Q: What surface does this minibinder cover on its target, the glutaredoxin domain-containing protein from Fervidicoccus fontis?

A: It covers a largely hydrophobic patch formed by a helix, a loop and neighboring strands, with acidic residues around the rim. The binder lays its first helix across the patch and pairs its fourth strand with a target strand. All structures and outcomes here are computed, not measured.

Q: The target sequence is: MEEKRKLVVYGLKGCSPCERAFLFLKKAGIEFEYVEISNCDDANIEEVLFYEDGEALLPLILDKKTESILIGCPKSYERFIEELRKSIKIYAINDKQKT

The starting binder is: SRRLLRRIRAIARLVLRIFGGENEEDIEDIVLLPERSDDDTIEFIVSSKRSKRSYRVRYNPKNDTVRVRRQ

A model of the two together, with the target as the first chain:
């Protein structure tokens, strides 16, 4: 069996861009693991995600295999996919068509 | 601006932590690339004095998105 590439998405409940990224990735049919930061055992990553009062680098979309990251989520699906393709070089975008 | 500079440094710190387990004091340099930047985006390279790794970062402050890849 071939392993599918999987993204890791760090997010937080109540984070509007994080919720958008979740929905956009599901719409695109992209496989990902979602990590809720409040439940994360990695205190080191939480420290760098929340660097100042009211400032956060979220959502964090990580591809460990290619060592590439996309932070943030534009409001439109098409712009998000455009940024994701530039950042993470995913091949399985828009492979589902609504008929 | 001072807020923009703080965000750029925060991105650099995150990048080093995520990929190298490194800290802010390990930043060797943050080099702006004005020839690759435009009105809406700032491109820069973050390098580590410990690991000697470098990462290319493209930041759009208007929509608050960041793209990172290892050099």
């Amino acid at each position: 069996m071939e392993e599918k590439r999987k993204l890791v998405v760090y997010g937080l409940k109540g984070c509007s861009p994080c919720e958008r990224a979740f929905l956009f990735l599901k719409k695109a049919g992209i496989e990902f693991e979602y990590v809720e930061i409040s439940n994360c055992d990695d205190a080191n990553i939480e420290e760098v995600l929340f660097y100042e009062d009211g400032e956060a680098l979220l959502p964090l979309i990580l591809d460990k295999k290619t060592e590439s990251i996309l932070i943030g989520c534009p409001k439109s699906y098409e712009r998000f996919i455009e940024e994701l393709r530039k950042s993470i070089k995913i091949y399985a975008i828009n492979d589902k068509q609504k008929t | 601006s001072r807020r923009l500079l703080r965000r750029i440094r925060a991105i650099a710190r995150l990048v080093l932590r995520i990929f190298g387990g490194e800290n802010e004091e390990d930043i060797e340099d943050i080099v702006l690339l004005p020839e690759r930047s435009d009105d809406d985006t700032i491109e820069f390279i973050v390098s580590s004095k410990r690991s000697k790794r470098s990462y290319r970062v493209r930041y759009n402050p208007k929509n608050d998105t960041v793209r990172v890849r290892r050099q």

Each candidate is compared with the template, the best design so far. What does Val66Phe do, in the binder's fourth strand?

A: It is predicted to destabilize the complex severely. Val66 makes a backbone hydrogen bond with the target's Ile71 and rests its side chain against that residue. With phenylalanine, no reliable bound arrangement emerges. The ring may be too large for the space beside the paired strands.

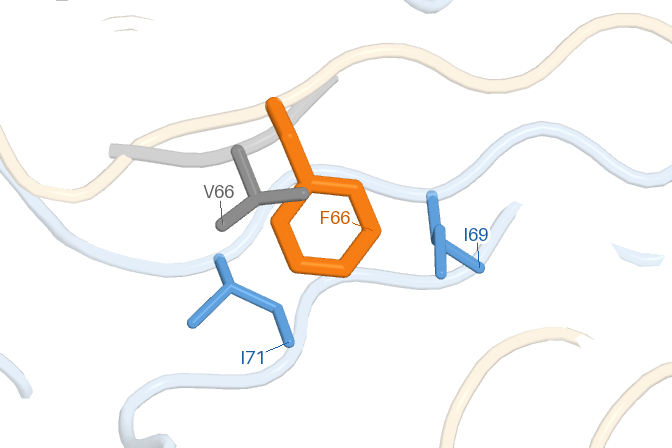
Val66Phe near the target's Ile69 and Ile71, with the old side chain in gray, the new in orange and target residues in blue. In every panel, a dashed line is a polar contact in that particular model; only those that persist from model to model count as bonds in the text.

Q: What about Asp64Tyr, in the same strand?

A: That candidate comes out far behind in the prediction. Asp64 only grazes the target's Ile71 and Gly72, yet the tyrosine version has no dependable docking. Such slight contacts don't explain so large a loss.

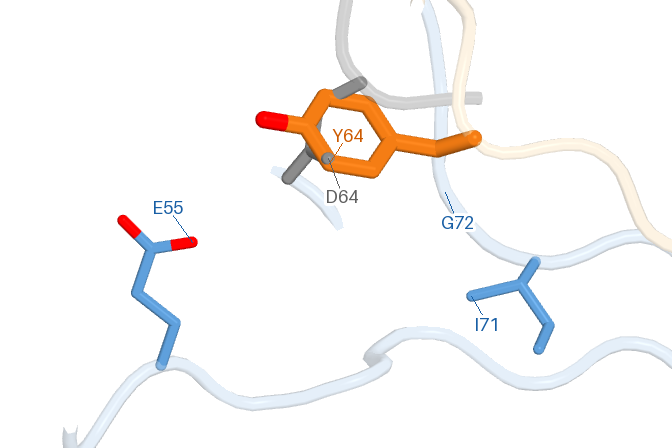
Asp64Tyr with the target's Glu55, Ile71 and Gly72.

Q: And Asp64Gln?

A: It too is computed to be strongly unfavorable, and the binder's placement is again uncertain. Glutamine is polar and smaller than tyrosine, so ring bulk cannot be the common cause. Aspartate's short reach or negative charge may support the binder's local shape.

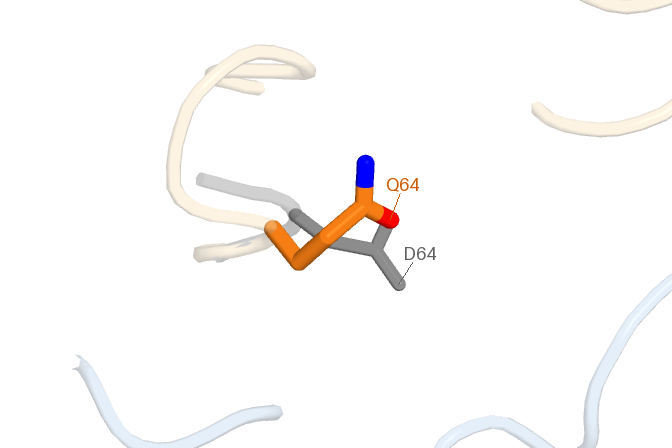
Asp64Gln, with no target residue near enough to be drawn.

Q: How does the combination of Ile18Tyr, Phe19Val and Asp64Met fare?

A: It is predicted to impair binding greatly. In the template's first helix, Ile18 lies against the target's Ile45 and Leu62, while Phe19 covers Leu62, Glu67, Ser68 and Ile69. The candidate yields no trustworthy complex. Enlarging one side chain and shrinking its neighbor could spoil that fit, but Asp64 is also replaced, so the blame cannot be assigned.

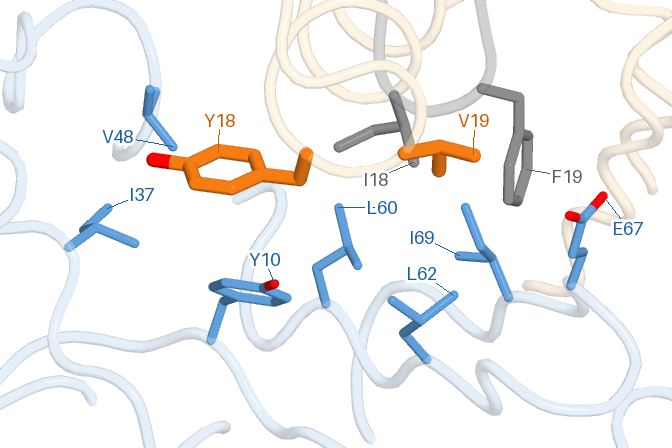
Ile18Tyr and Phe19Val amid target residues including Tyr10, Leu60, Leu62, Glu67 and Ile69.

Q: What happens with Arg13Tyr, Arg53Tyr and Arg70Lys together?

A: The prediction puts them far behind, without a settled binding position. In the template, Arg13 in the first helix leans on the target's Val48, and Arg53 in the third strand brushes Glu67. Arg70 in the fourth strand lies against Glu67, forming both a backbone hydrogen bond and a salt bridge. Removing two positive charges may be costly against an acidic rim, though no substitution is isolated.

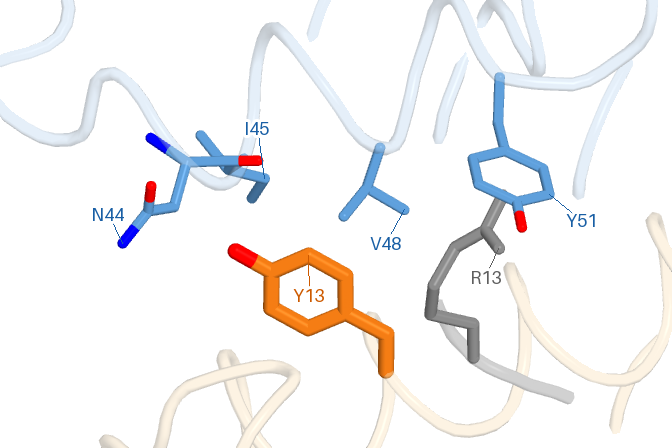
Arg13Tyr with the target's Asn44, Ile45, Val48 and Tyr51.

Q: And Arg13Trp alone?

A: This is computed to be highly unfavorable. Arginine's contact with the target's Val48 gives way to a complex too uncertain to interpret. Arginine can lay its flexible stem on a hydrophobic residue while keeping its charge in water, which a rigid indole cannot imitate.

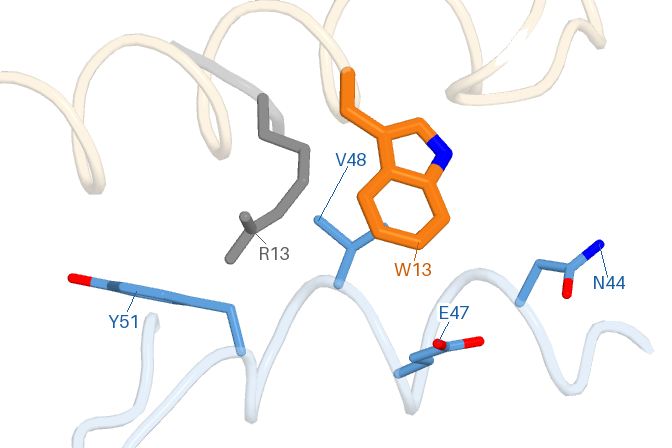
Arg13Trp with the target's Asn44, Glu47, Val48 and Tyr51.

Q: What does Ile18Leu do?

A: It is predicted to destabilize the complex substantially. Leucine keeps the contact with the target's Ile45 but trades Leu62 for Leu60 and Ile69. Elsewhere, the binder's Arg70 loses its backbone hydrogen bond and packing with Glu67. The two side chains are the same size but branch differently, so a shape change here may shift the binder enough to loosen the strand pairing.

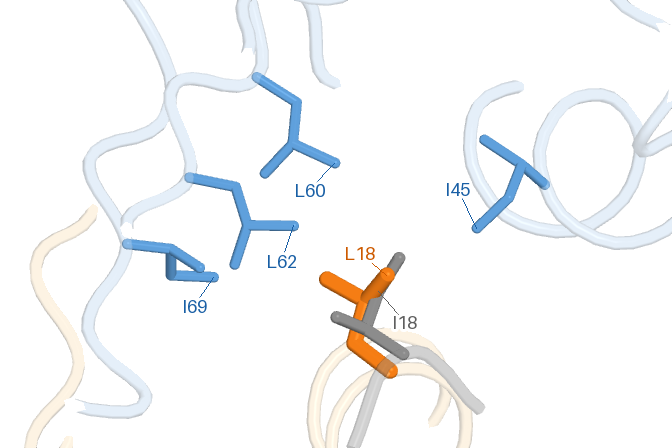
Ile18Leu among the target's Ile45, Leu60, Leu62 and Ile69.

Q: How about Leu5Glu and Arg17Leu in the first helix, with Asp29Ser in the first strand?

A: This candidate is predicted to improve binding, and it becomes the template with all three substitutions. Arg17 has a hydrogen bond to the backbone of the target's Asn44, a salt bridge with Glu47 and contact with Val48. Leu17 instead nestles against Asn44 and Ile45, and the binder's Arg7 gains contact with Leu57. In the new template, Arg13 pairs with Glu47 and Arg53 with Glu67.

Leucine plausibly extends the helix's hydrophobic face. Positions 5 and 29 have no lasting target contact before or after, but they could affect the binder's fold, so the gain belongs to the set.

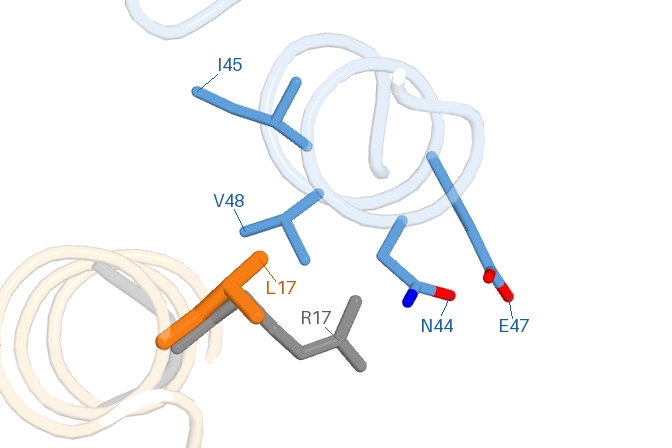
Arg17Leu with the target's Asn44, Ile45, Glu47 and Val48.

Q: On that template, what comes of Arg13Leu, Ile18Thr and Arg53Gln?

A: Binding is predicted to be badly impaired, and no credible docking remains. The new side chains cannot form the salt bridges that Arg13 and Arg53 make with the target's Glu47 and Glu67. Threonine also brings a hydroxyl to where Ile18 meets Ile45 and Leu62. Any of these could contribute.

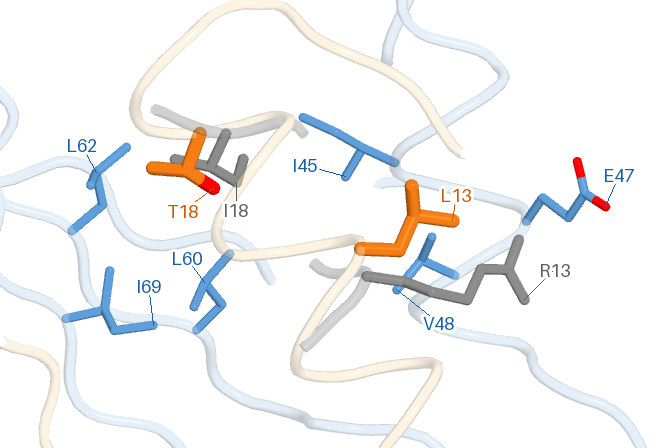
Ile18Thr and Arg13Leu with target residues including Ile45, Glu47, Val48 and Leu62.

Q: And Leu14Met, Ile18His and Arg53His?

A: They come out far behind in the prediction, with the binder's position unresolved. Leu14, in the first helix, sits among the target's Val48, Leu49, Leu57 and Leu60. Methionine might fill that hollow differently, histidine is a polar replacement for Ile18, and the mostly neutral His53 is a poor partner for Glu67. Their separate effects are unknown.

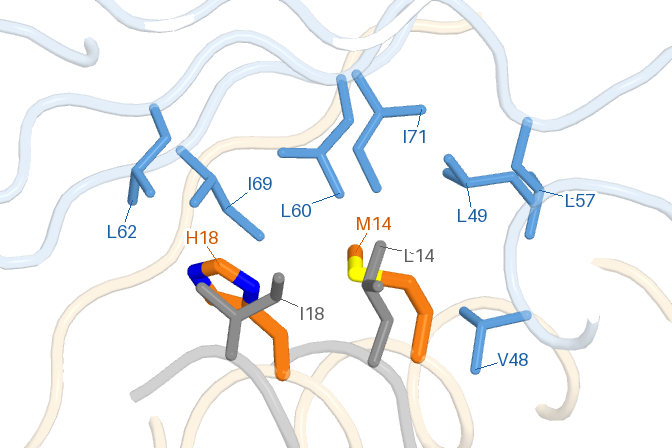
Leu14Met and Ile18His with target residues including Val48, Leu49, Leu57, Leu60 and Leu62.

Q: What about Phe19Leu, with Val68Glu and Arg69Pro in the fourth strand?

A: The set is computed to be very unfavorable. Leu19 only skims the target's Glu67 and Ile69, where phenylalanine covers a broad area. Glu68 loses valine's backbone hydrogen bond and packing with Ile69, and Pro69 gives up arginine's light contacts. The binder's Arg53 and Tyr55 lose their bonds to Glu67, while Leu14 shifts from Leu60 to Ile71. Proline lacks a backbone NH and often distorts strands, which may contribute alongside the reduced hydrophobic contact.

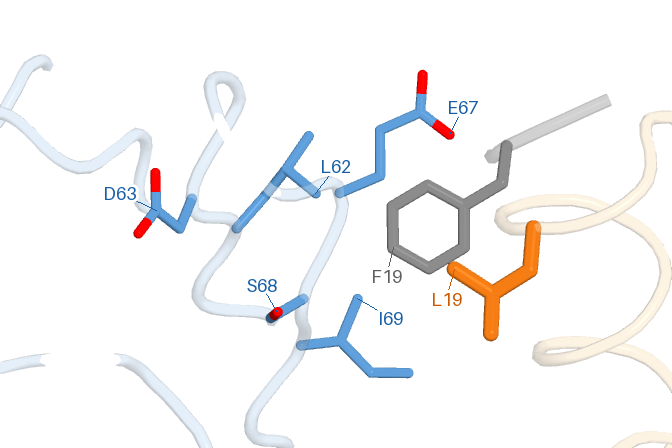
Phe19Leu with the target's Leu62, Asp63, Glu67, Ser68 and Ile69.

Q: What does Arg13Ile do by itself?

A: It is predicted to destabilize the complex greatly. Isoleucine still touches the target's Val48, but the salt bridge with Glu47 disappears. The binder's Leu14 also loses Leu57, and Arg53 and Tyr55 lose their bonds to Glu67. Every replacement tried at position 13 is uncharged and belongs to a much poorer candidate, suggesting that hydrophobic contact alone is insufficient here.

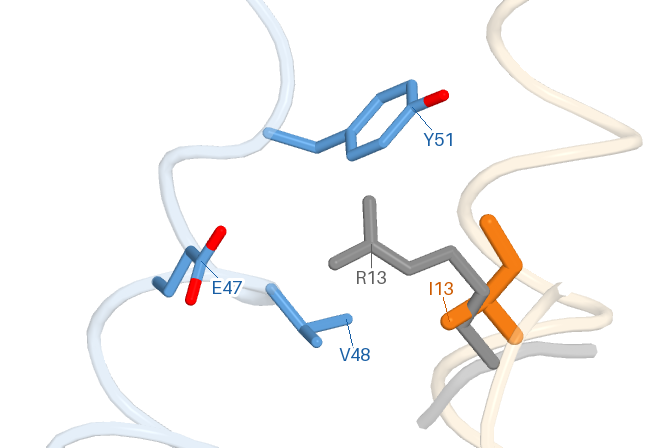
Arg13Ile with the target's Glu47, Val48 and Tyr51.

Q: And Val15Trp, in the first helix?

A: The prediction places it far behind. Valine hardly reaches the target's Ile69, whereas tryptophan presses against both Ile69 and Glu67. The binder also gains contacts from Ile11 to Ile71 and Asn63 to Pro74, plus a hydrogen bond from Asn60 to Glu83. However, Arg7 loses its hydrogen bond to Tyr51, its salt bridge with Glu55 and its contact with Leu57. The large ring may tilt the helix, so that new contacts come at the expense of more valuable ones.

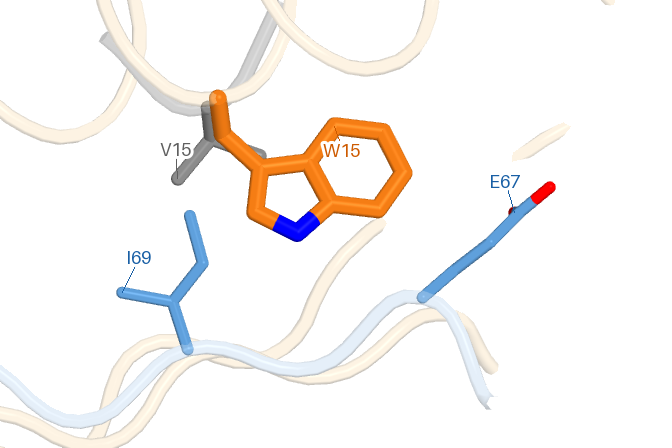
Val15Trp with the target's Glu67 and Ile69.

Q: How does Val66Thr fare?

A: It is predicted to stabilize the complex, and it is carried into the template. Threonine keeps valine's backbone hydrogen bond and packing with the target's Ile71, so the contacts don't explain the gain. Unlike phenylalanine, it retains the small, beta-branched shape that suits a strand, and its hydroxyl may be comfortable if the site is partly exposed to water.

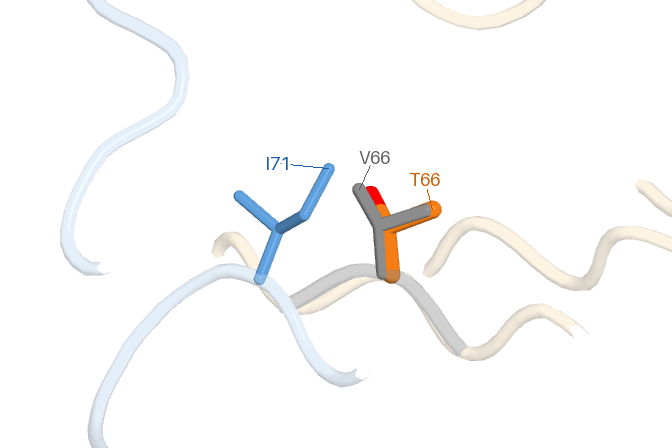
Val66Thr beside the target's Ile71.

Q: What happens with Leu14Trp?

A: This substitution is predicted to impair binding sharply. Tryptophan keeps the target's Val48 and Leu57 but exchanges Leu49 and Leu60 for Glu52. The binder's Leu17 gains contact with Glu47 and Val48, and Ile18 with Val48. Meanwhile Arg6 loses its salt bridge with Glu52, and Arg7 its hydrogen bond and packing with Tyr51. The indole seems too big for leucine's hollow and probably displaces the helix.

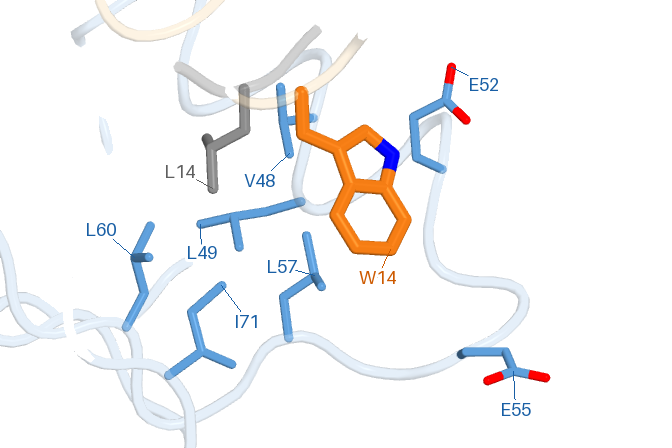
Leu14Trp with target residues including Val48, Leu49, Glu52, Leu57 and Leu60.

Q: And Arg6Asn, near the start of that helix?

A: It comes out about level in the prediction, so the template keeps Arg6. The salt bridge with the target's Glu52 becomes a hydrogen bond to the same residue. A neutral polar contact appears sufficient at this edge.

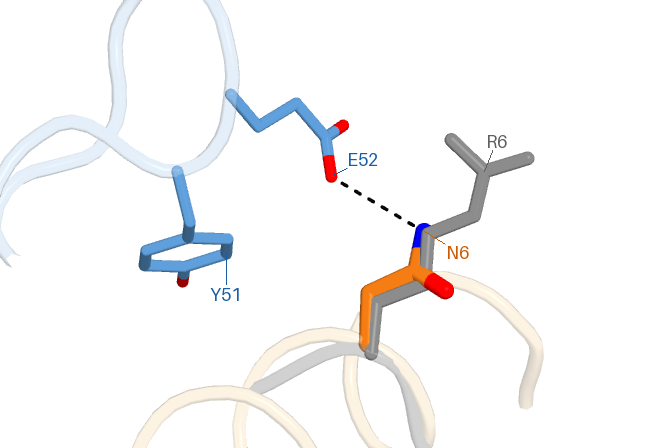
Arg6Asn with the target's Tyr51 and Glu52.

Q: Which design is best overall?

A: The one carrying Leu5Glu, Arg17Leu, Asp29Ser and Val66Thr. It comes out far ahead of the start in the prediction, with a confidently modelled interface.

Its sequence is: SRRLERRIRAIARLVLLIFGGENEEDIESIVLLPERSDDDTIEFIVSSKRSKRSYRVRYNPKNDTTRVRRQ

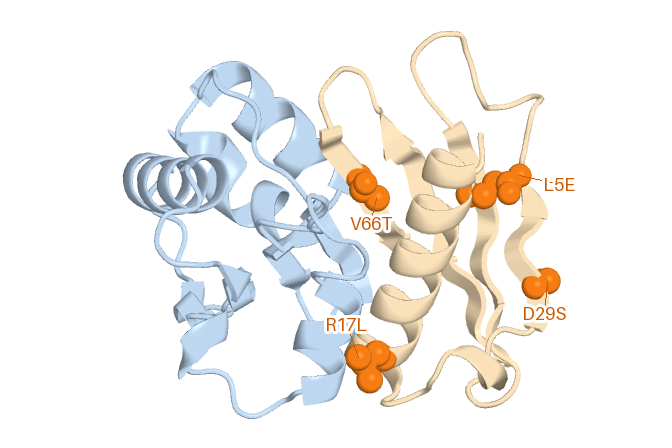
The final complex, with the target in pale blue, the binder in pale orange and the substituted side chains as orange spheres.

Q: What does this target want from a binder?

A: The predictions favor a helix with closely fitted hydrophobic side chains: Leu14 among the target's Val48, Leu49, Leu57 and Leu60, and Ile18 against Ile45 and Leu62. Phe19 over Ile69 and Leu17 against Ile45 complete that face, though both are tested only in combinations. Beside it, the favored strand pairs through binder positions 66, 68 and 70 with the target's Ile71, Ile69 and Glu67, with a small branched residue at 66, preferably threonine.

Around the rim, the best design sets binder arginines against target glutamates: Arg7 with Glu55, Arg53 and Arg70 with Glu67, and Arg67 with Glu83. The predictions also favor keeping Arg13 and Asp64, while position 6 accepts asparagine. They disfavor large aromatic rings at 13, 14, 15, 64 and 66, even a modest change of shape at 18, and combinations that disrupt the strand pairing.